The target was the nitroimidazole reductase NimA from Actinomycetes, a member of the pyridoxamine 5'-phosphate oxidase superfamily.

Target sequence: MSASASATAHDLAFNECWDRLRSTPVGRLALQADRLEIFPINYVVDGGTIVFRTALGTKLSAIEQNAEVAFEADGWSSAPDEPVWSVVVHGQAHHLARYQLLETTDLPLFPWRSGAKEHFVRITPVEITGRQFVRVPPQSWPDPLVRTVHTSDD

The site consisted mainly of a helix and the stretch of chain following it. A 68-residue minibinder faced it with an N-terminal loop and two helices.

Starting binder: QNYLFDYEGLALEETRKIIEVLIRKFKKSKSKEFRKAYLHEFLHAVEQSGLIEEYPDTYNYFKYLASQ

Predicted starting complex, target first:
């Protein structure tokens, strides 16, 4: 079958997905609350899981009712020849007490200082997928002045 | 000054659980970096929460290690 249709894109391997997630600090959490919601979150990768902080509110309430979530992060550069990538995680989100976080983490410190009003959530993946795209430099749009001559004679 | 948590406003029972995890992770870790982090967080937790007298031997030992 044809394989050349994806010359500018390819699936990321499992470890490449995690490497990409470690390279950026912000992603998008999708969950079902009263409606389907998307929230930007500041996250860290911790031993094949994703951890973030949240205050009491919609995210935490929704997770406690239904642990199923999706998470996405992506990266790109203003350099036109740099690859663009995205990674999607489907998994289960669980609210952790601080001692549970410490007991289960592979990190010595998180990059955040956290007070009593912050709550921790771990997303345990069921599935992780990613793609990388190599951008083709865009063709310049033709200069409009070159095309400004009208012949409206009929 | 890279503490993990601020213990003001946490229940003492929660703080005790955190302290006990920190002690266990310090004892199990082979990493100098990780042990230093757990030690400093332990000292921060017991000093901020007023729990030094519940862990006097560990406190004295970790305080000594921090001074080296």
């Amino acid at each position: 079958m044809s394989a050349s249709a994806s010359a500018t894109a390819h699936d990321l391997a499992f470890n490449e997905c995690w490497d990409r997630l470690r390279s950026t600090p912000v992603g998008r959490l999708a969950l079902q609350a009263d409606r389907l919601e998307i929230f930007p979150i500041n996250y860290v990768v911790d031993g094949g899981t994703i951890v973030f902080r949240t205050a009491l509110g919609t995210k935490l309430s929704a997770i406690e009712q239904n642990a199923e979530v999706a998470f996405e992060a992506d990266g790109w550069s203003s350099a036109p020849d740099e690859p663009v990538w995205s990674v999607v995680v489907h998994g289960q989100a669980h609210h952790l007490a601080r001692y549970q976080l410490l007991e289960t983490t592979d990190l010595p410190l998180f990059p955040w200082r956290s007070g009593a009003k912050e709550h921790f959530v771990r997303i345990t993946p069921v599935e992780i997928t990613g793609r990388q795209f190599v951008r083709v430099p865009p063709q310049s749009w033709p200069d409009p002045l070159v095309r400004t001559v009208h012949t409206s004679d009929d | 000054q890279n503490y993990l948590f601020d213990y003001e406003g946490l229940a003492l029972e929660e703080t005790r659980k955190i302290i006990e995890v920190l002690i266990r992770k310090f004892k199990k870790s082979k990493s100098k970096e990780f042990r230093k982090a757990y030690l400093h967080e332990f000292l921060h937790a017991v000093e901020q929460s007023g729990l030094i007298e519940e862990y006097p031997d560990t406190y004295n030992y970790f305080k000594y290690l921090a001074s080296q």

All structures and outcomes here came from computational predictions assessed at the interface, not from measurement. Each mutant was built on and compared with the baseline, the best design up to that point.

The first mutant was N2Y/K25V/F34W. Loop residue N2 grazed target L109, K25 in helix 1 hydrogen-bonded to the backbone of target L102 and T105, and F34 in helix 2 rested on target L107 and P108. The combination was computed to be strongly unfavorable, and the binder could not be placed reliably. Valine cannot make lysine's side-chain hydrogen bonds, which may have contributed.

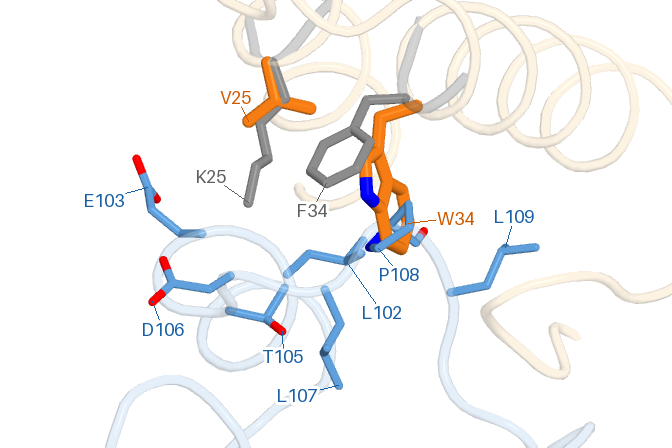
F34W and K25V near target L102, T105 and P108, with old side chains in gray, new ones in orange and target residues in blue. In every panel, a dashed line is a polar contact in that particular model; the text goes by what most predictions agree on, which may be fewer bonds.

G9F/I18M altered a loop glycine that skimmed target A116 and a helix 1 isoleucine lying against target R98 and Y99. This pair was computed to be highly unfavorable, with no dependable binding geometry. Phenylalanine may have crowded the loop, or flexible methionine may have fitted less snugly than isoleucine.

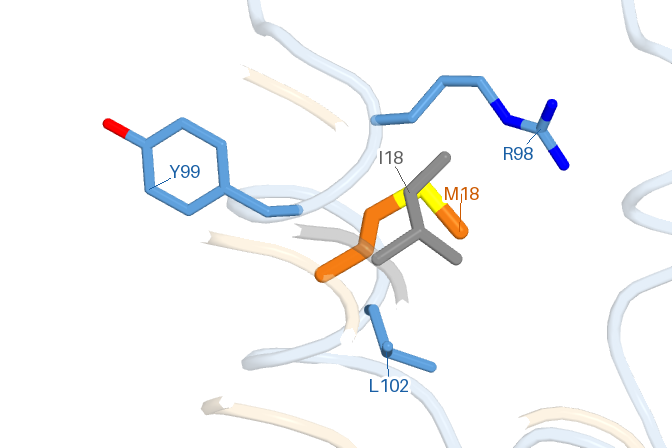
I18M beside target R98, Y99 and L102.

In F5M/K17E, the original loop phenylalanine had contacted target R98 and F120, and the helix 1 lysine had lain along target Y99. The mutant was computed to be very unfavorable, and its position was uncertain. One possible cost was the loss of a flat ring suited to packing against arginine.

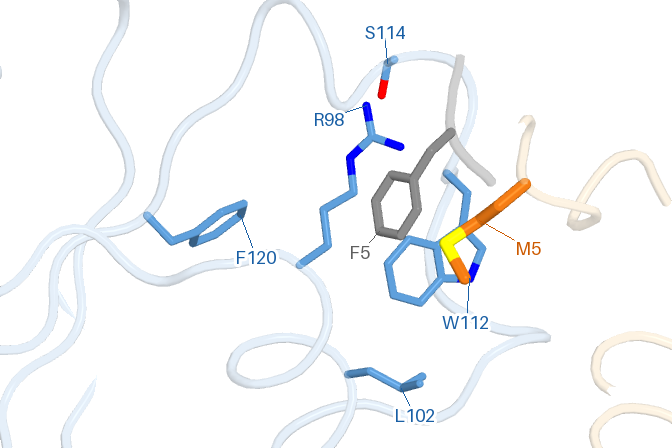
F5M among target R98, L102, S114 and F120.

L10E/T15I/F34L replaced a loop leucine touching target R98 and A116, a helix 1 threonine without a steady partner, and the ring on target L107 and P108. It was computed to be unfavorable. The binder shifted, and E10 formed a salt bridge with target R98, while L34 only brushed target D106. Other polar contacts appeared, but binder D6 lost its backbone hydrogen bond to target S114, and packing against target F120 and L109 was lost too. The gains apparently did not repay the losses.

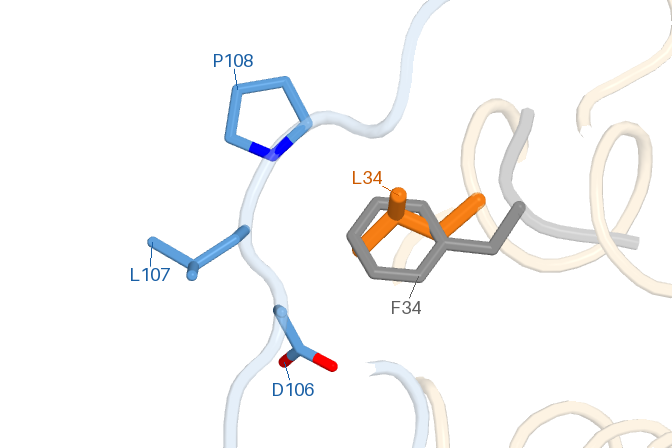
F34L near target D106, L107 and P108.

F5W/L10F/A11E lay entirely in the loop, where F5 met target R98 and F120, L10 met target R98 and A116, and A11 had no lasting contact. This mutant was computed to be favorable and became the baseline. W5 packed against target R98, L102 and S114 and hydrogen-bonded to S114, while F10 touched target R98, G115 and A116. Broad rings probably suited the arginine, and tryptophan also offers a hydrogen-bond donor, though no change was tested alone.

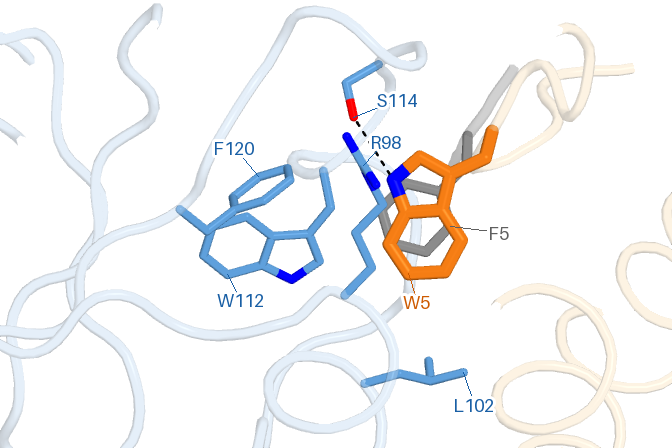
F5W among target R98, L102, W112 and S114.

Next came L4Y/D6W/I18W. Loop residues L4 and D6 both paired with the backbone of target S114, L4 also touched target L109 and W112, and I18 met target Y99. The changes were computed to be strongly unfavorable, leaving no credible complex. Three larger side chains may have overfilled the interface.

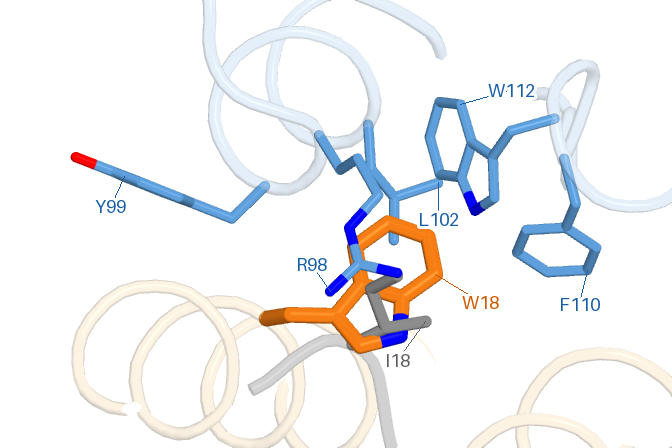
I18W near target R98, Y99, L102 and W112.

Y3H/F10N/K17W changed a loop tyrosine in glancing contact with target R113, the ring on target R98, G115 and A116, and the lysine on target Y99. The result was computed to be highly unfavorable. No trustworthy arrangement emerged, but small, polar asparagine would probably have covered less of the target than phenylalanine.

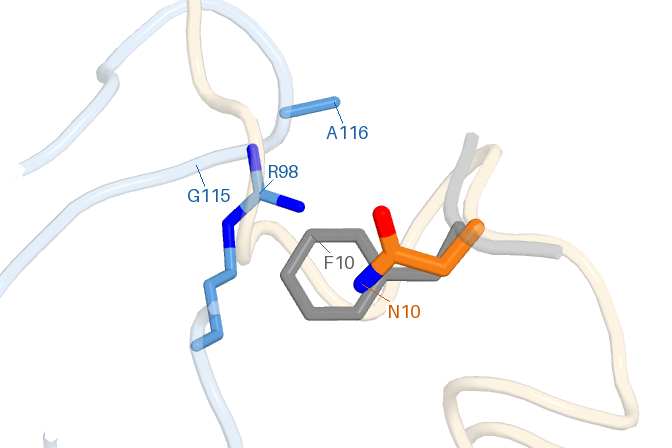
F10N beside target R98, G115 and A116.

N2K/F10H/A37V replaced the same ring, along with N2, at the edge of target R113, and helix 2 residue A37, against target L109. It was computed to be very unfavorable, with placement unresolved. Histidine may have been too polar a substitute, although a lysine near arginine or extra bulk at position 37 could also have hurt.

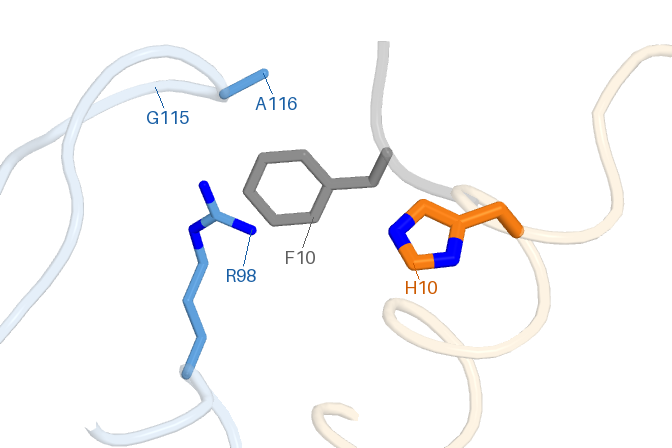
F10H beside target R98, G115 and A116.

L4D/W5D put aspartates where leucine had packed against target L109 and W112, and tryptophan against target R98, L102 and S114. Computed to be strongly unfavorable, the mutant had no well-defined binding mode. Despite the nearby target arginines, short carboxylates were probably poor replacements, since they offer little nonpolar surface and are costly to strip of water.

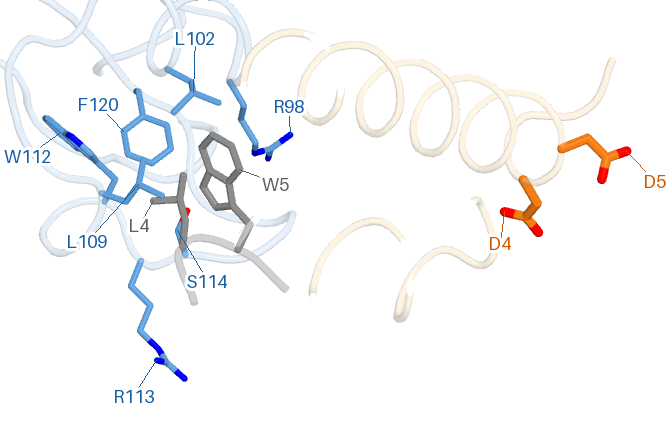
L4D and W5D near target R98, L109, W112 and S114.

L22A/F34W shrank a helix 1 leucine touching target L102 and enlarged the ring on target P108. The pair was computed to be highly unfavorable and could not be positioned with confidence. Alanine may have left a gap, or tryptophan may have fitted poorly against the proline.

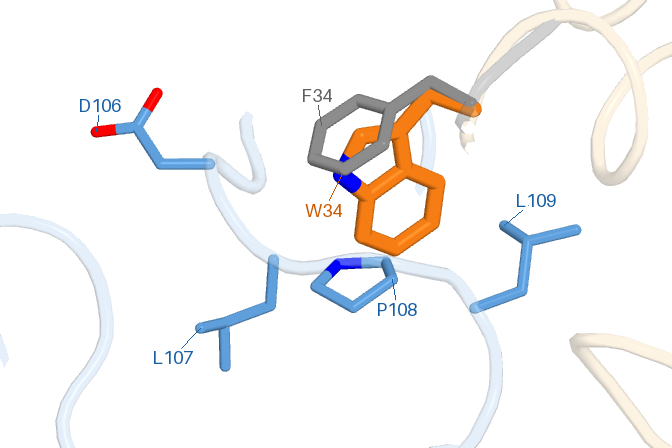
F34W near target L107, P108 and L109.

In N2Y/Y3H/T58I, the two loop residues had only brushed target R113, and T58 in helix 3 had no regular partner. The mutant was computed to be favorable and was carried forward. Y2 and H3 still just grazed R113 and I58 made no steady contact, although binder I18 regained packing against target R98. These contacts did not clearly explain the gain. N2Y and Y3H had each appeared in a rejected mutant, a reminder that a group's outcome need not apply to every member.

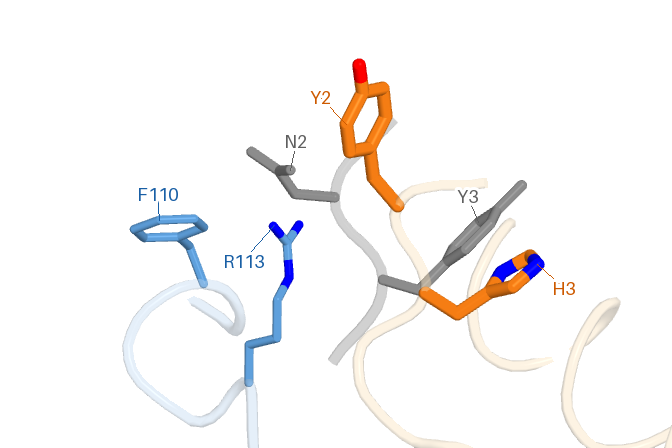
N2Y and Y3H near target F110 and R113.

L4R/W5D/V21I changed the leucine now on target L109, W112 and R113, the tryptophan now hydrogen-bonded to target W112 and S114, and a helix 1 valine on target L102 and E103. It was computed to be very unfavorable, with no reliable complex. Charging two hydrophobic loop positions seemed a likelier cause than the conservative V21I.

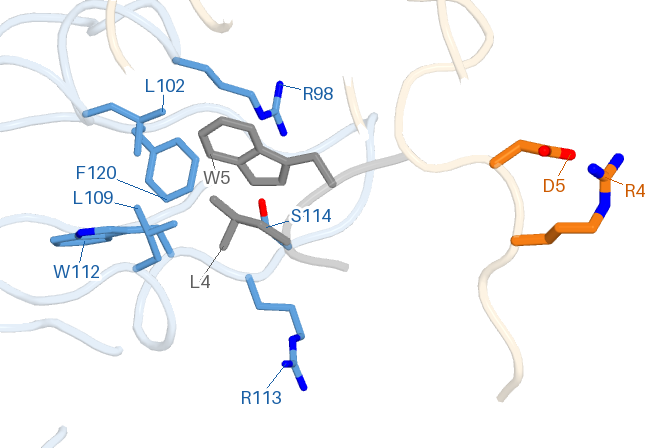
L4R and W5D near target R98, L109, W112 and R113.

Y2E/W5E placed glutamates at the tyrosine skimming target R113 and the tryptophan nestled among target R98, L102 and S114. The changes were computed to be strongly unfavorable. The binder moved, gaining a few contacts through its helices, but neither glutamate steadily touched the target. This suggested that W5 had helped anchor the loop.

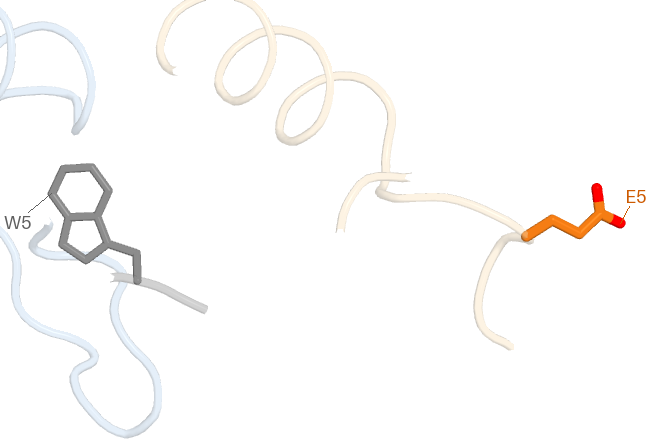
W5E, with only the binder drawn.

Before the H3E/L4E/K25L changes, H3 lightly touched target R113, L4 lay against target L109, W112 and R113, and K25 bonded to the backbone of target L102 and T105. This mutant was computed to be highly unfavorable, and its contacts could not be assigned. Losing the leucine's packing or the lysine's amino group could have been responsible.

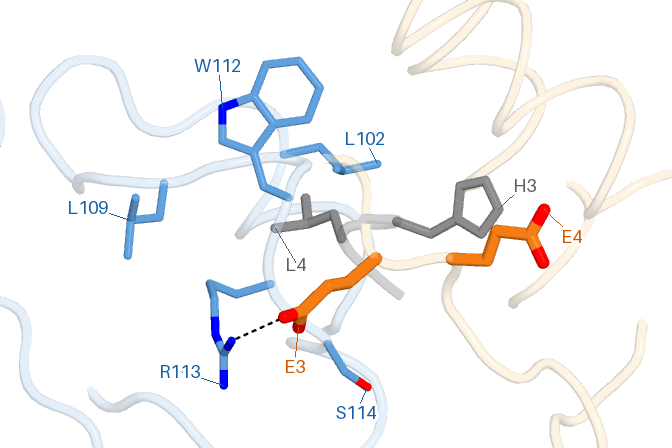
H3E and L4E near target L109, W112 and R113.

K17P/I18D/Y38F involved K17 on target Y99, I18 on target R98 and Y99, and helix 2 residue Y38 on target L109. The trio was computed to be very unfavorable and yielded no convincing placement. Proline probably disturbed helix 1, and aspartate put charge into a packed position.

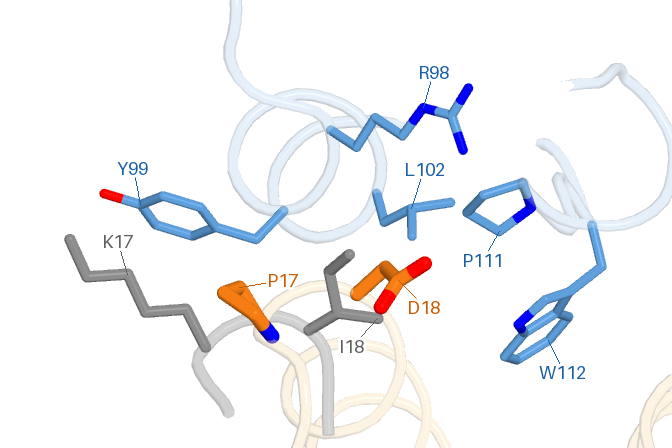
K17P and I18D near target R98, Y99 and L102.

E14I/E41A removed two acids, one in helix 1 in marginal contact with target R98 and one in helix 2 against target L109. It was computed to be strongly unfavorable, with the binder's location uncertain. Such modest contacts hardly explained this, though longer-range attraction to the target's arginines may have mattered.

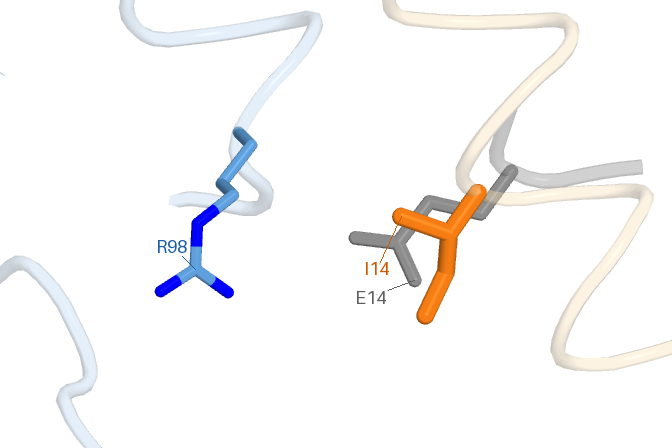
E14I beside target R98.

G9A/Y38V changed the loop glycine, then without a steady contact, and the tyrosine on target L109. The pair was computed to be favorable and became the baseline. A9 grazed target A116, V38 kept the contact with L109, and binder F34 now reached that leucine too. Binder K25 gained packing against target E103 but lost its bond to target T105. Alanine may have steadied the loop, or compact valine may have let helix 2 settle better.

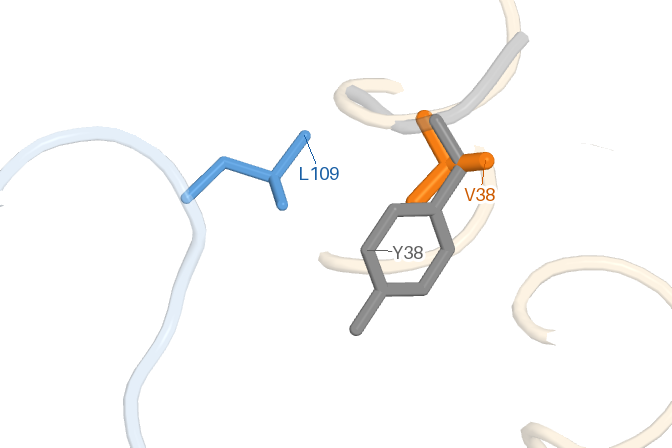
Y38V beside target L109.

L22A/F34L trimmed the leucine on target L102 and the phenylalanine on target P108 and L109. It was computed to be highly unfavorable, with no dependable binding geometry. Lost hydrophobic packing was the likely cause, though the two changes could not be separated.

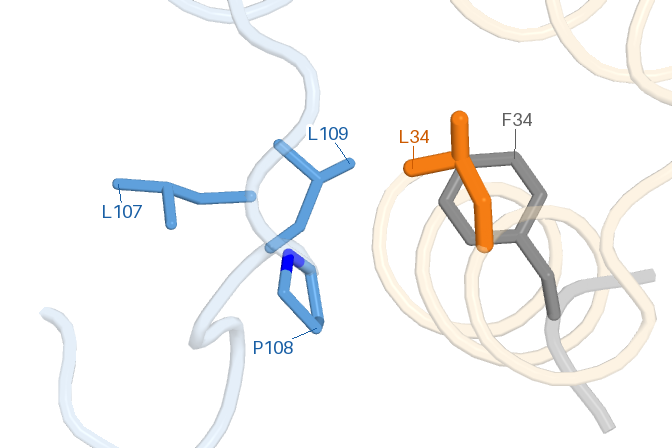
F34L near target L107, P108 and L109.

The best design therefore carried N2Y/Y3H/F5W/G9A/L10F/A11E/Y38V/T58I. It was computed to be far more favorable than the start, with a confidently predicted interface.

Final binder: QYHLWDYEAFELEETRKIIEVLIRKFKKSKSKEFRKAVLHEFLHAVEQSGLIEEYPDIYNYFKYLASQ

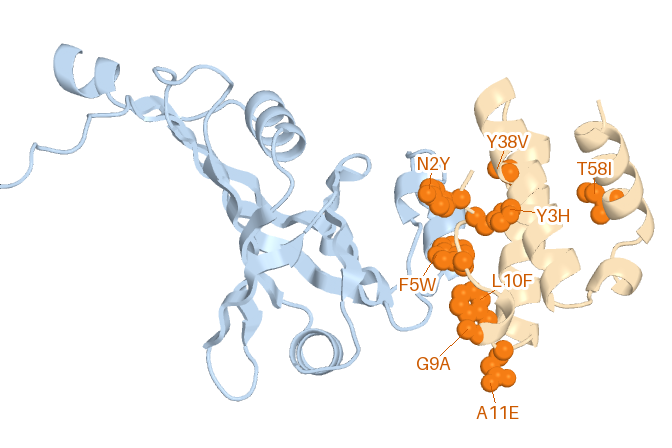
The final complex, with the target in pale blue, the binder in pale orange and side chains that differ from the start as orange spheres.

Against this target, the predictions favored a loop with hydrophobic and aromatic anchors: leucine at position 4 against target L109 and R113, with its backbone paired to target S114, and tryptophan at 5 and phenylalanine at 10 against target R98. The tryptophan also hydrogen-bonded to target W112 and S114. In helix 1, they favored keeping the aliphatic surfaces of K17, I18, V21 and L22 over target Y99 and L102, with R24 forming a salt bridge to target E103 and K25 donating hydrogen bonds to the target backbone. In helix 2, phenylalanine at 34 and a compact valine at 38 together covered target P108 and L109.

The predictions disfavored mutants that put charge at binder positions 4 or 5, made position 10 polar, resized F34, shrank L22, replaced K17, I18 or K25, or removed E14 and E41 together. Because every mutant combined changes, these preferences remained inferences for any single position.